Scientist: The target is Protein YoqH, from Bacillus.

Target sequence: MRQFIVALVICMNIVVNPYEAQASTSASLPCSVILNPLNKADKNAKGVALVYKVKLTASFPRTNISILGVHLPDPNTLGNYDTYEGFAFIPEKISWRFKLYPSEEDDGPTWAGRIDIITAEMKGVQIQVRPSNSKTEKLGLPVLTNSIKACK

Starting binder sequence: QKLPIKIDKDGDIVTVKFRGMTIRFSKEGNTFNISPESDDDESYEIVIMALAELEKILISKDNSELTLDEVVEIFIKIVKDLQ

Co-folded model of the target and the binder:
């Protein structure tokens, strides 16, 4: 009799915690995700990605990723780089890169840009901001990152 | 009516030009970069449909045995089949 009461309490605690099963990557669009700095030295850097479907005239839906980045270091402090790019990818599968553009500001620009022709599903996508060289097209290491799983 | 597909190789990058779109392809490890750009703010449905099919292939398959040239050839074949 006493063992059944303890087992019921344990089972109720297990049933009350379904939260982890709901954390499985089924984010719906539109959503936004905060892009966080990878290096604690850049802790003031932040960004946001806005992810939504575009369905204007075609039968084929497209995914838009818009990125805004603030307090990014000057690209030239990170290596032989002169600009920033958005970078979306599924590891070992596919990546997309697109330019970001600086605002005209006296105190370090805001960087912004978008890509609107992705047709893949966003499952497993990671989003980054990376410095790049506009002449050589070489990408540097990411400054900001997050996973589509965090998109709300 | 079949429009020309122009292919240019420069080192590790293959550039395909078709119907006012430029698509740059490259490979880094087992990840294929696809960098499409419209020359005139126009989107061409054939190109978008071909990219959609290629994206499905690259996501569903083990890319370790695919070369950059093979991925570009797959893309070109899809474009030609849609024309």
């Amino acid at each position: 009799m006493r063992q059944f009461i303890v087992a019921l309490v344990i089972c109720m605690n297990i049933v009350v915690n379904p939260y982890e099963a709901q954390a499985s990557t089924s984010a719906s669009l539109p959503c936004s995700v905060i892009l966080n700095p990878l290096n604690k030295a850049d802790k003031n850097a932040k960004g946001v990605a806005l992810v939504y479907k575009v369905k204007l005239t075609a039968s084929f839906p497209r995914t838009n990723i818009s990125i805004l980045g603030v307090h990014l270091p000057d690209p030239n402090t990170l290596g032989n780089y002169d600009t920033y790019e958005g970078f979306a990818f599924i590891p070992e599968k596919i990546s997309w890169r697109f330019k970001l553009y600086p605002s005209e500001e006296d105190d370090g620009p805001t960087w912004a840009g978008r890509i609107d022709i992705i047709t893949a599903e966003m499952k497993g996508v990671q989003i980054q901001v990376r410095p790049s060289n506009s002449k050589t097209e070489k990408l540097g290491l990411p400054v900001l990152t997050n996973s589509i799983k965090a998109c709300k | 009516q079949k429009l020309p597909i122009k292919i240019d190789k420069d080192g590790d990058i293959v550039t395909v030009k078709f119907r006012g779109m430029t698509i740059r392809f490259s490979k880094e490890g087992n990840t294929f970069n696809i960098s499409p750009e419209s020359d005139d703010d126009e989107s061409y449905e054939i190109v978008i449909m071909a990219l959609a099919e290629l994206e499905k292939i690259l996501i569903s398959k083990d890319n370790s045995e695919l070369t950059l040239d093979e991925v570009v050839e797959i893309f070109i074949k899809i474009v030609k089949d849609l024309q």

All structures and binding effects here are computational predictions, not experimental measurements.

The first trial puts tyrosine in place of the binder's Asn30, a loop residue that hydrogen-bonds to and rests against the target's Glu92. Where does its predicted binding stand relative to the starting design, our baseline?

Colleague: Far behind. No reliable bound arrangement emerges, so there are no new contacts to read. The bulky ring may not fit where the small amide meets Glu92.

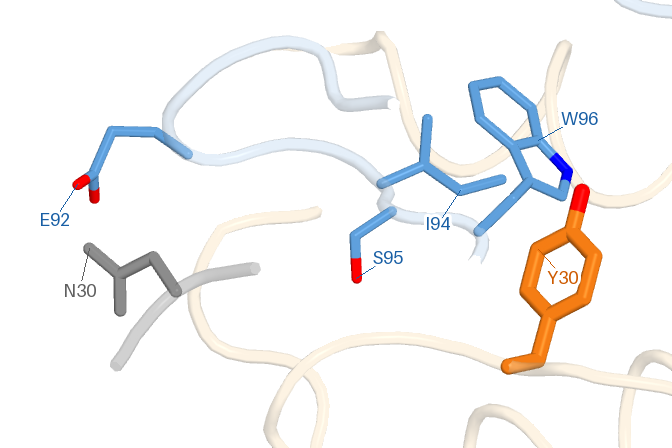
Tyrosine in place of Asn30, overlaid on the earlier pose near target Glu92 and Ile94, with the old side chain gray, the new one orange and target residues blue. Here and below, any dashes link polar atoms that lie close in one sampled model; the description keeps to bonds found in a majority of the models.

Scientist: The binder's loop residue Asn63 hydrogen-bonds to the target backbone at Glu92 and Lys93. Does leucine in place of Asn63 compromise predicted binding?

Colleague: Yes, it does. Leucine lies against Lys93, but its side chain cannot form hydrogen bonds, and losing them probably explains the decline.

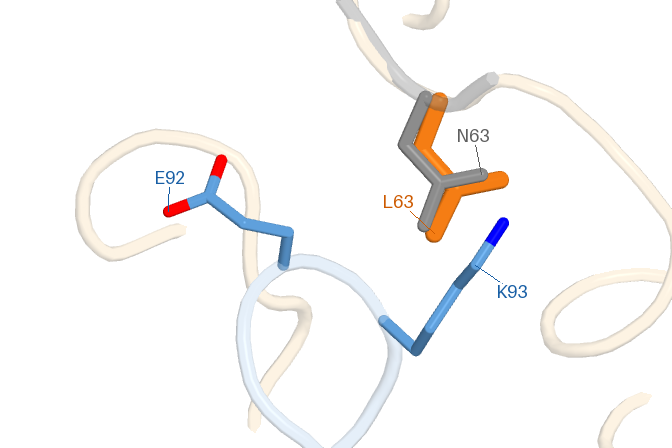
Leucine in place of Asn63, with target Glu92 and Lys93.

Scientist: Is predicted binding enhanced by asparagine in place of Asp8, which sits in the binder's first strand without any lasting target contact?

Colleague: No, it is essentially unaltered. Asparagine makes no lasting contact either, so the charge seems unimportant here.

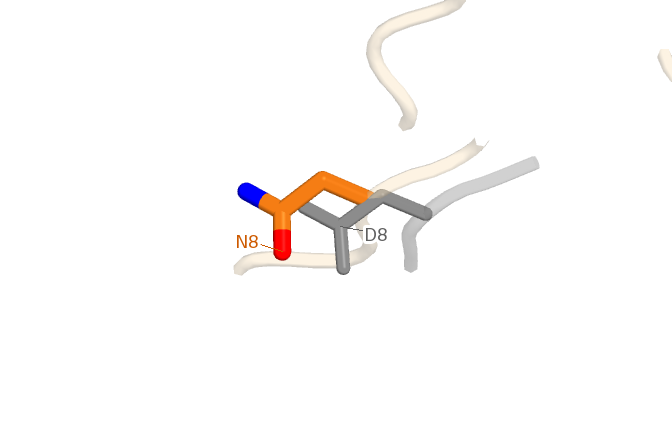
Asparagine in place of Asp8, with no target residue close enough to draw.

Scientist: The binder's Lys61, in a loop, hydrogen-bonds through its backbone to the target's Lys93. Where does serine in place of Lys61 stand?

Colleague: Level with the baseline in predicted binding. The bond persists, presumably because it doesn't depend on the side chain.

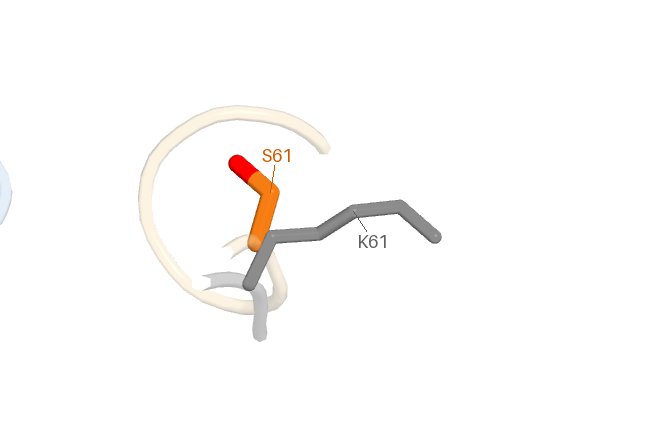
Serine in place of Lys61, with no target residue near enough to show.

Scientist: Next come glutamate in place of Lys61 and leucine in place of Ile34. In the binder's fourth strand, Ile34 touches the target's Ile94 and pairs backbones with its Ser95. Do these edits compromise predicted binding?

Colleague: No, the variant matches the baseline. Leucine keeps the same contacts, as suits a similar hydrophobic residue, and Glu61 keeps the backbone bond to Lys93 despite the reversed charge.

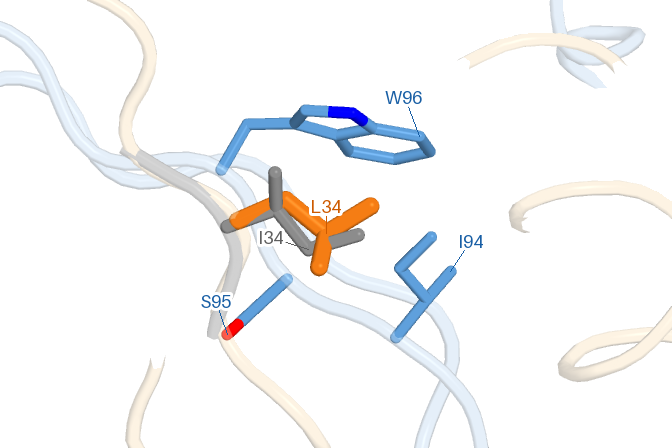
Leucine in place of Ile34, the old binder overlaid on the new pose, with target Ile94, Ser95 and Trp96.

Scientist: Met49, in the binder's first helix, leans on the target's Phe60. Is predicted binding enhanced by tyrosine in place of Met49?

Colleague: No, it barely changes. Tyrosine also meets Phe60, so either a flexible chain or a ring apparently serves to cover it.

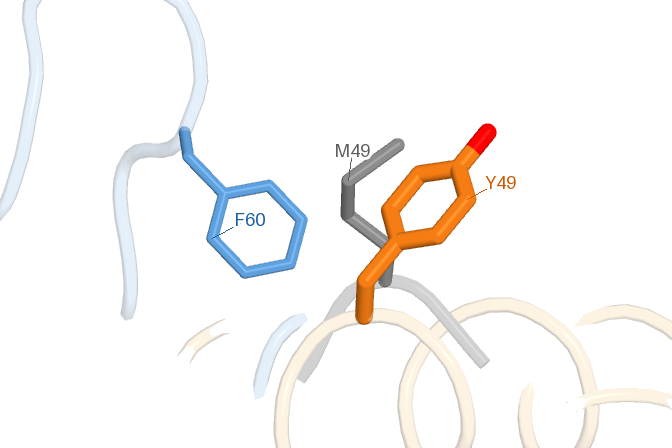
Tyrosine in place of Met49, with target Phe60.

Scientist: In the same helix, Glu55 touches the target's Ile94 and Trp96, and hydrogen-bonds to Trp96, Thr119 and the backbone of Thr119 and Ala120. Where does glutamine in place of Glu55 stand?

Colleague: Level with the baseline, as modelled. Glutamine keeps the packing and the bonds to Trp96 and Thr119, while its backbone partner becomes the target's Ile117. The binder's Leu51 also reaches Ile117, and its Asn63 loses the bond to Glu92. Hydrogen bonding at this length seems to matter more than charge.

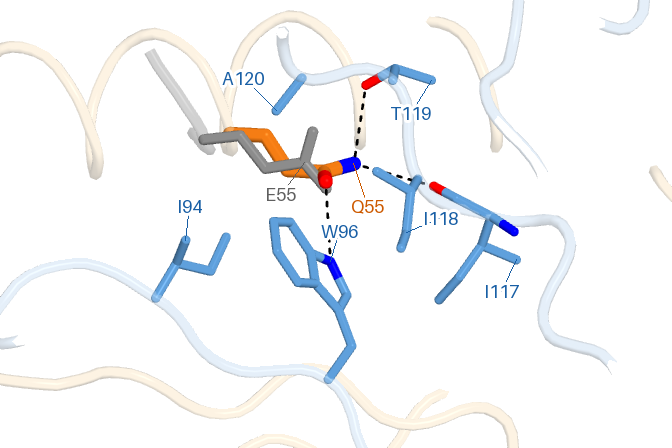
Glutamine in place of Glu55, with target Ile94, Trp96, Ile117, Thr119 and Ala120.

Scientist: Now take histidine in place of Ile34, the binder residue against the target's Ile94, with methionine in place of Glu45, a helix residue touching the target's Ala58. Does that compromise predicted binding?

Colleague: Yes, severely, and the binder finds no convincing placement. A polar ring may suit Ile94 poorly where leucine was tolerated, but either edit could be responsible.

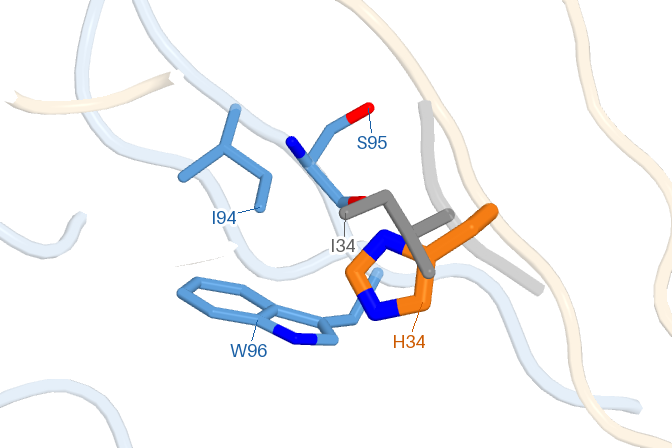
Histidine in place of Ile34, with target Ile94, Ser95 and Trp96.

Scientist: The binder's Arg24, in its third strand, forms a salt bridge with the target's Glu137, and its helix residue Ala52 touches the target's Phe60 and Thr119. Is predicted binding enhanced by lysine in place of Arg24 with serine in place of Ala52?

Colleague: Yes, enhanced, and both edits enter the baseline. Lysine keeps the salt bridge and also packs against Glu137. Serine keeps alanine's contacts and adds a hydrogen bond to Thr119, gaining a polar partner with little extra bulk. Either or both may account for the improvement.

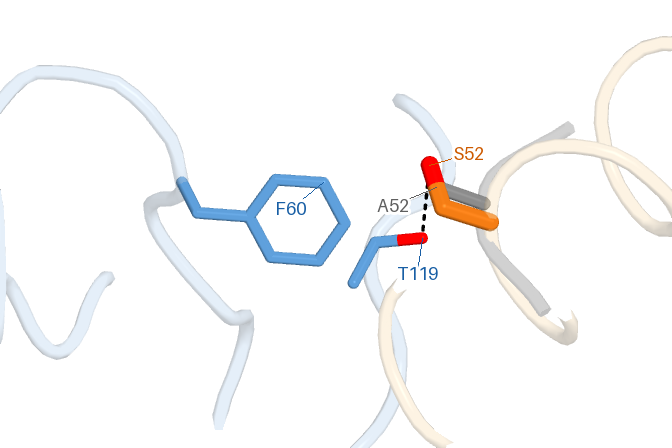
Serine in place of Ala52, with target Phe60 and Thr119.

Scientist: In this baseline, the binder's loop residue Ser43 only grazes the target's Ile117. Where does glycine in place of Ser43 stand?

Colleague: Level in predicted binding. Glycine has no persistent contact, suggesting the serine contributes little. Elsewhere the binder's Ile13 meets the target's Glu137, and its Ile34 and Ser35 bond to the backbone of the target's Arg97, without an evident benefit.

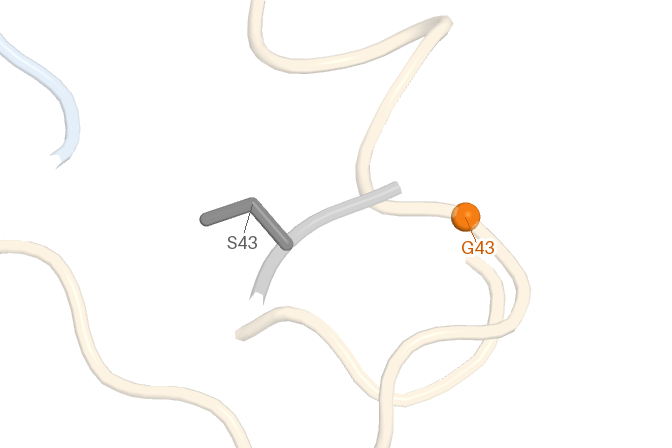
Glycine in place of Ser43, the old binder overlaid on the new pose, with no target residue close enough to draw.

Scientist: Consider isoleucine in place of Ser43 with phenylalanine in place of Glu55, the binder residue bonded to the target's Trp96, Thr119 and Ala120. Do they compromise predicted binding?

Colleague: Yes, it falls. Phenylalanine lies against the target's Ile94, Trp96 and Ala120 but makes none of glutamate's hydrogen bonds, while Ile43 merely brushes its Leu56, Arg62 and Asp116. The missing bonds are the likelier cause, though the edits aren't separated.

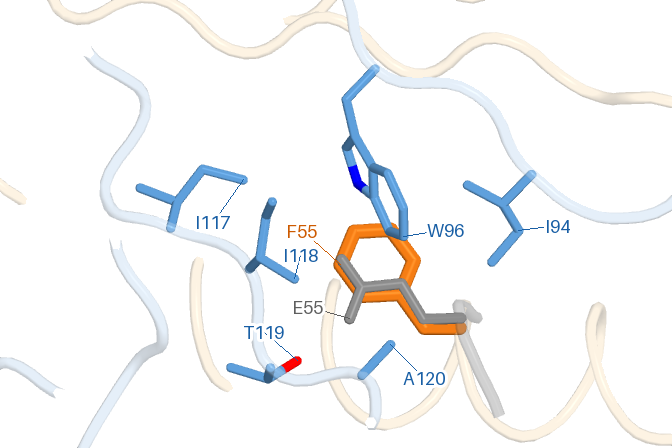
Phenylalanine in place of Glu55, with target Ile94, Trp96, Thr119 and Ala120.

Scientist: Both of those binder residues, Ile34 and Glu55, normally touch the target's Ile94. Is predicted binding enhanced by valine in place of Ile34 with glycine in place of Glu55?

Colleague: No, it is greatly diminished. Valine retains the contacts with Ile94 and Ser95, whereas glycine hardly reaches Ile94 and loses the hydrogen bonds. Glycine can also destabilize a helix. That points toward position 55, although valine may share the blame.

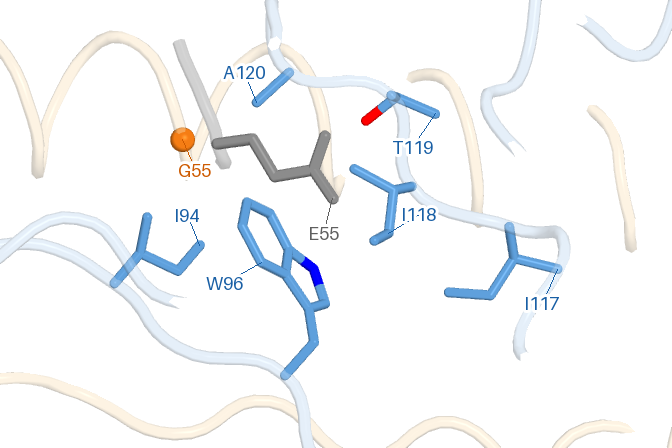
Glycine in place of Glu55, with target Ile94, Trp96, Thr119 and Ala120.

Scientist: Farther along the binder's helix, Ile59 sits against the target's Ile90 and Ile94. Where does aspartate in place of Ile59 stand?

Colleague: Far behind the baseline in the predictions. Aspartate abandons both isoleucines and only skims the target's Lys93, and the binder's Ser52 loses its bond to Thr119. A short, charged side chain is probably a poor cover for this hydrophobic patch.

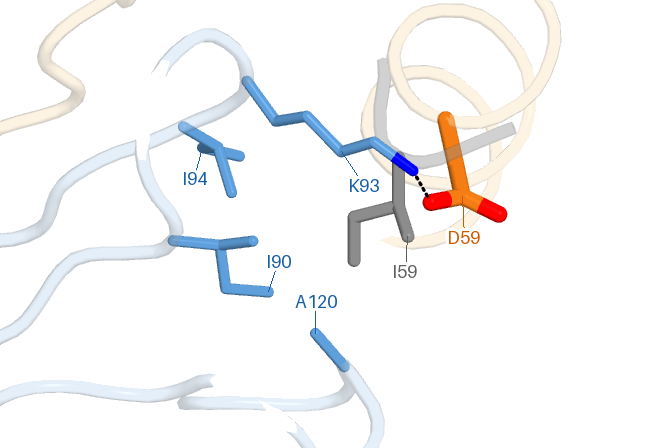
Aspartate in place of Ile59, with target Ile90, Lys93, Ile94 and Ala120.

Scientist: Asn33, in the binder's fourth strand, hydrogen-bonds to the target's Ser95 and its backbone, and touches the target's Arg97. Does histidine in place of Asn33 compromise predicted binding?

Colleague: No, it's an improvement, and His33 joins the baseline. The ring still hydrogen-bonds to Ser95, though not to its backbone, and packs against the target's Phe87, Ser95, Arg97 and Leu139. It likely helps by covering more surface while staying polar. The binder's Glu28 also gains a salt bridge to the target's Arg130, and the contacts of Ile13 with Glu137 and Ile34 with Arg97 appear again.

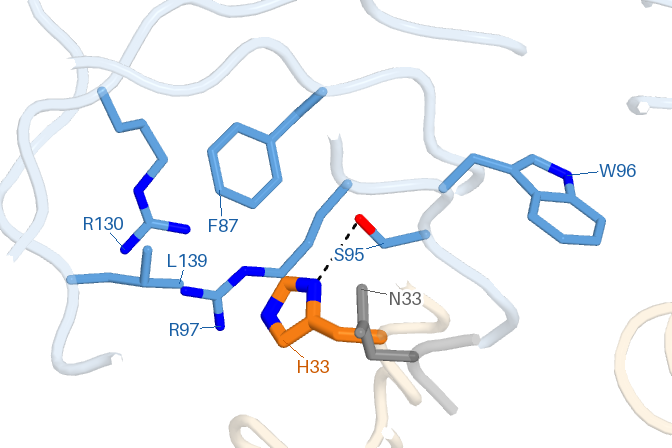
Histidine in place of Asn33, with target Phe87, Ser95, Arg97, Arg130 and Leu139.

Scientist: On that binder strand, Thr31 bonds to the backbone of the target's Glu92 and touches its Ile94 and Ser95, while Glu37 forms a salt bridge with its Lys99. Is predicted binding enhanced by histidine in place of Thr31 with glutamine in place of Glu37?

Colleague: No, it drops sharply. Histidine makes broad contact, including hydrogen bonds to the target backbone from Glu92 to Ser95, but Gln37 scarcely meets Lys99. The binder's Asn30 also loses Glu92, and its Glu28 loses Arg130. Those losses may outweigh the new contacts, but neither edit can be singled out.

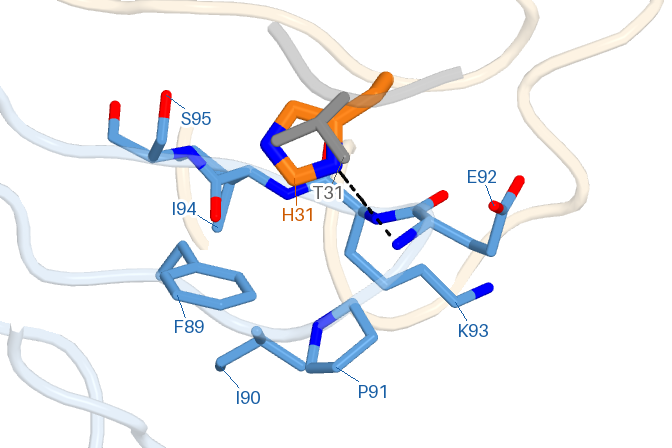
Histidine in place of Thr31, with target Phe89 and the stretch through Ser95.

Scientist: Where does serine in place of Asp8 stand, given that this binder residue has no stable target contact?

Colleague: Level with the baseline in modelled binding. Serine stays off the target too, consistent with a position outside the interface.

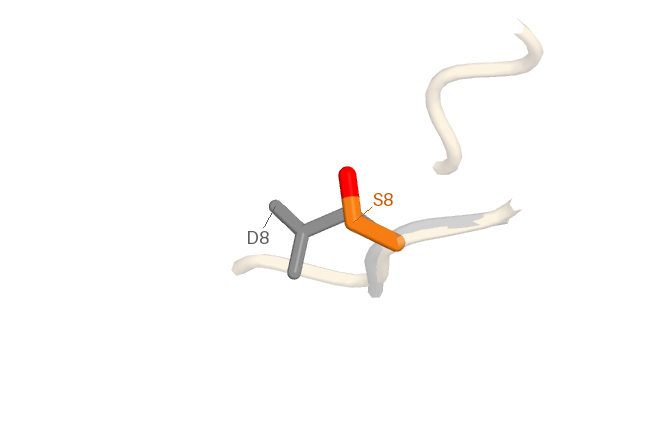
Serine in place of Asp8, with no target residue within drawing range.

Scientist: Val47 and Glu53, in the binder's first helix, have no regular target partners. Does isoleucine in place of Val47 with glutamine in place of Glu53 compromise predicted binding?

Colleague: No, it matches the baseline. Neither new residue engages the target, which probably explains why these conservative edits change little.

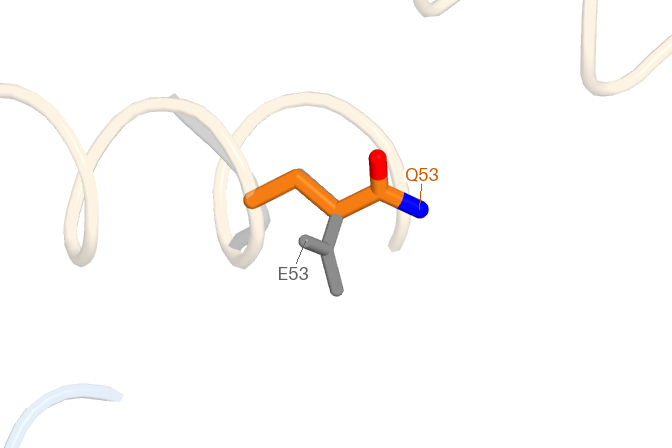
Glutamine in place of Glu53, with no target residue close enough to show.

Scientist: Is predicted binding enhanced by alanine in place of Asn30, the binder residue that bonds to and rests against the target's Glu92?

Colleague: No, it is much diminished, and the binder shifts position. Ala30 instead pairs backbones with the target's Leu8. The binder's Thr31 loses Glu92 and Ile94, and its Glu28 trades the target's Arg130 for Arg97. Since tyrosine also fares badly, bulk alone is an unlikely explanation; asparagine's particular fit and hydrogen bond may anchor this loop.

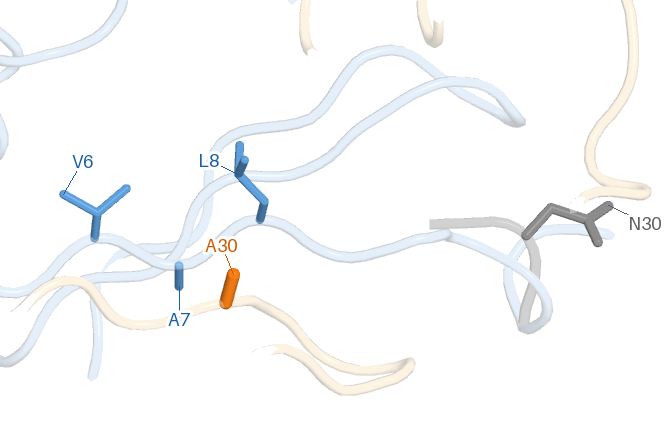
Alanine in place of Asn30, the old binder overlaid on the new pose, with target Val6, Ala7 and Leu8.

Scientist: Which design is best overall?

Colleague: The one carrying Lys24, His33 and Ser52. It is predicted to bind far better than the starting design, with a confidently modelled interface.

Final binder sequence: QKLPIKIDKDGDIVTVKFRGMTIKFSKEGNTFHISPESDDDESYEIVIMALSELEKILISKDNSELTLDEVVEIFIKIVKDLQ

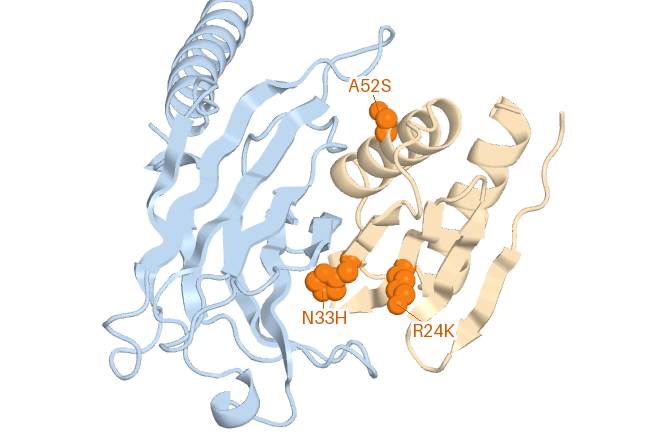
The whole final complex, with the target pale blue, the binder pale orange and side chains that differ from the start as orange spheres.

Scientist: What does this target want from a binder?

Colleague: The predictions favor a binder strand paired with the target backbone from Lys93 to Arg97, with a helix alongside. In that strand, they favor histidine at 33 to reach Phe87 and Leu139, and an aliphatic residue at 34 against Ile94. In the helix, they favor hydrophobic cover at 49 for Phe60 and at 59 for Ile90 and Ile94, plus glutamate or glutamine at 55 to bond with Trp96 and Thr119. Serine at 52 and lysine at 24 are favored as a pair, meeting Thr119 and Glu137.

They also favor keeping the binder's Asn30 and Asn63 for hydrogen bonds around the target's Glu92 and Lys93. Binder positions 8 and 61 look tolerant. Avoid replacing those asparagines with nonpolar or aromatic residues, or putting aspartate at 59. On the less certain evidence of paired edits, avoid removing the polar group at 55, placing histidine at 31 or 34, or giving up Glu37's salt bridge to Lys99.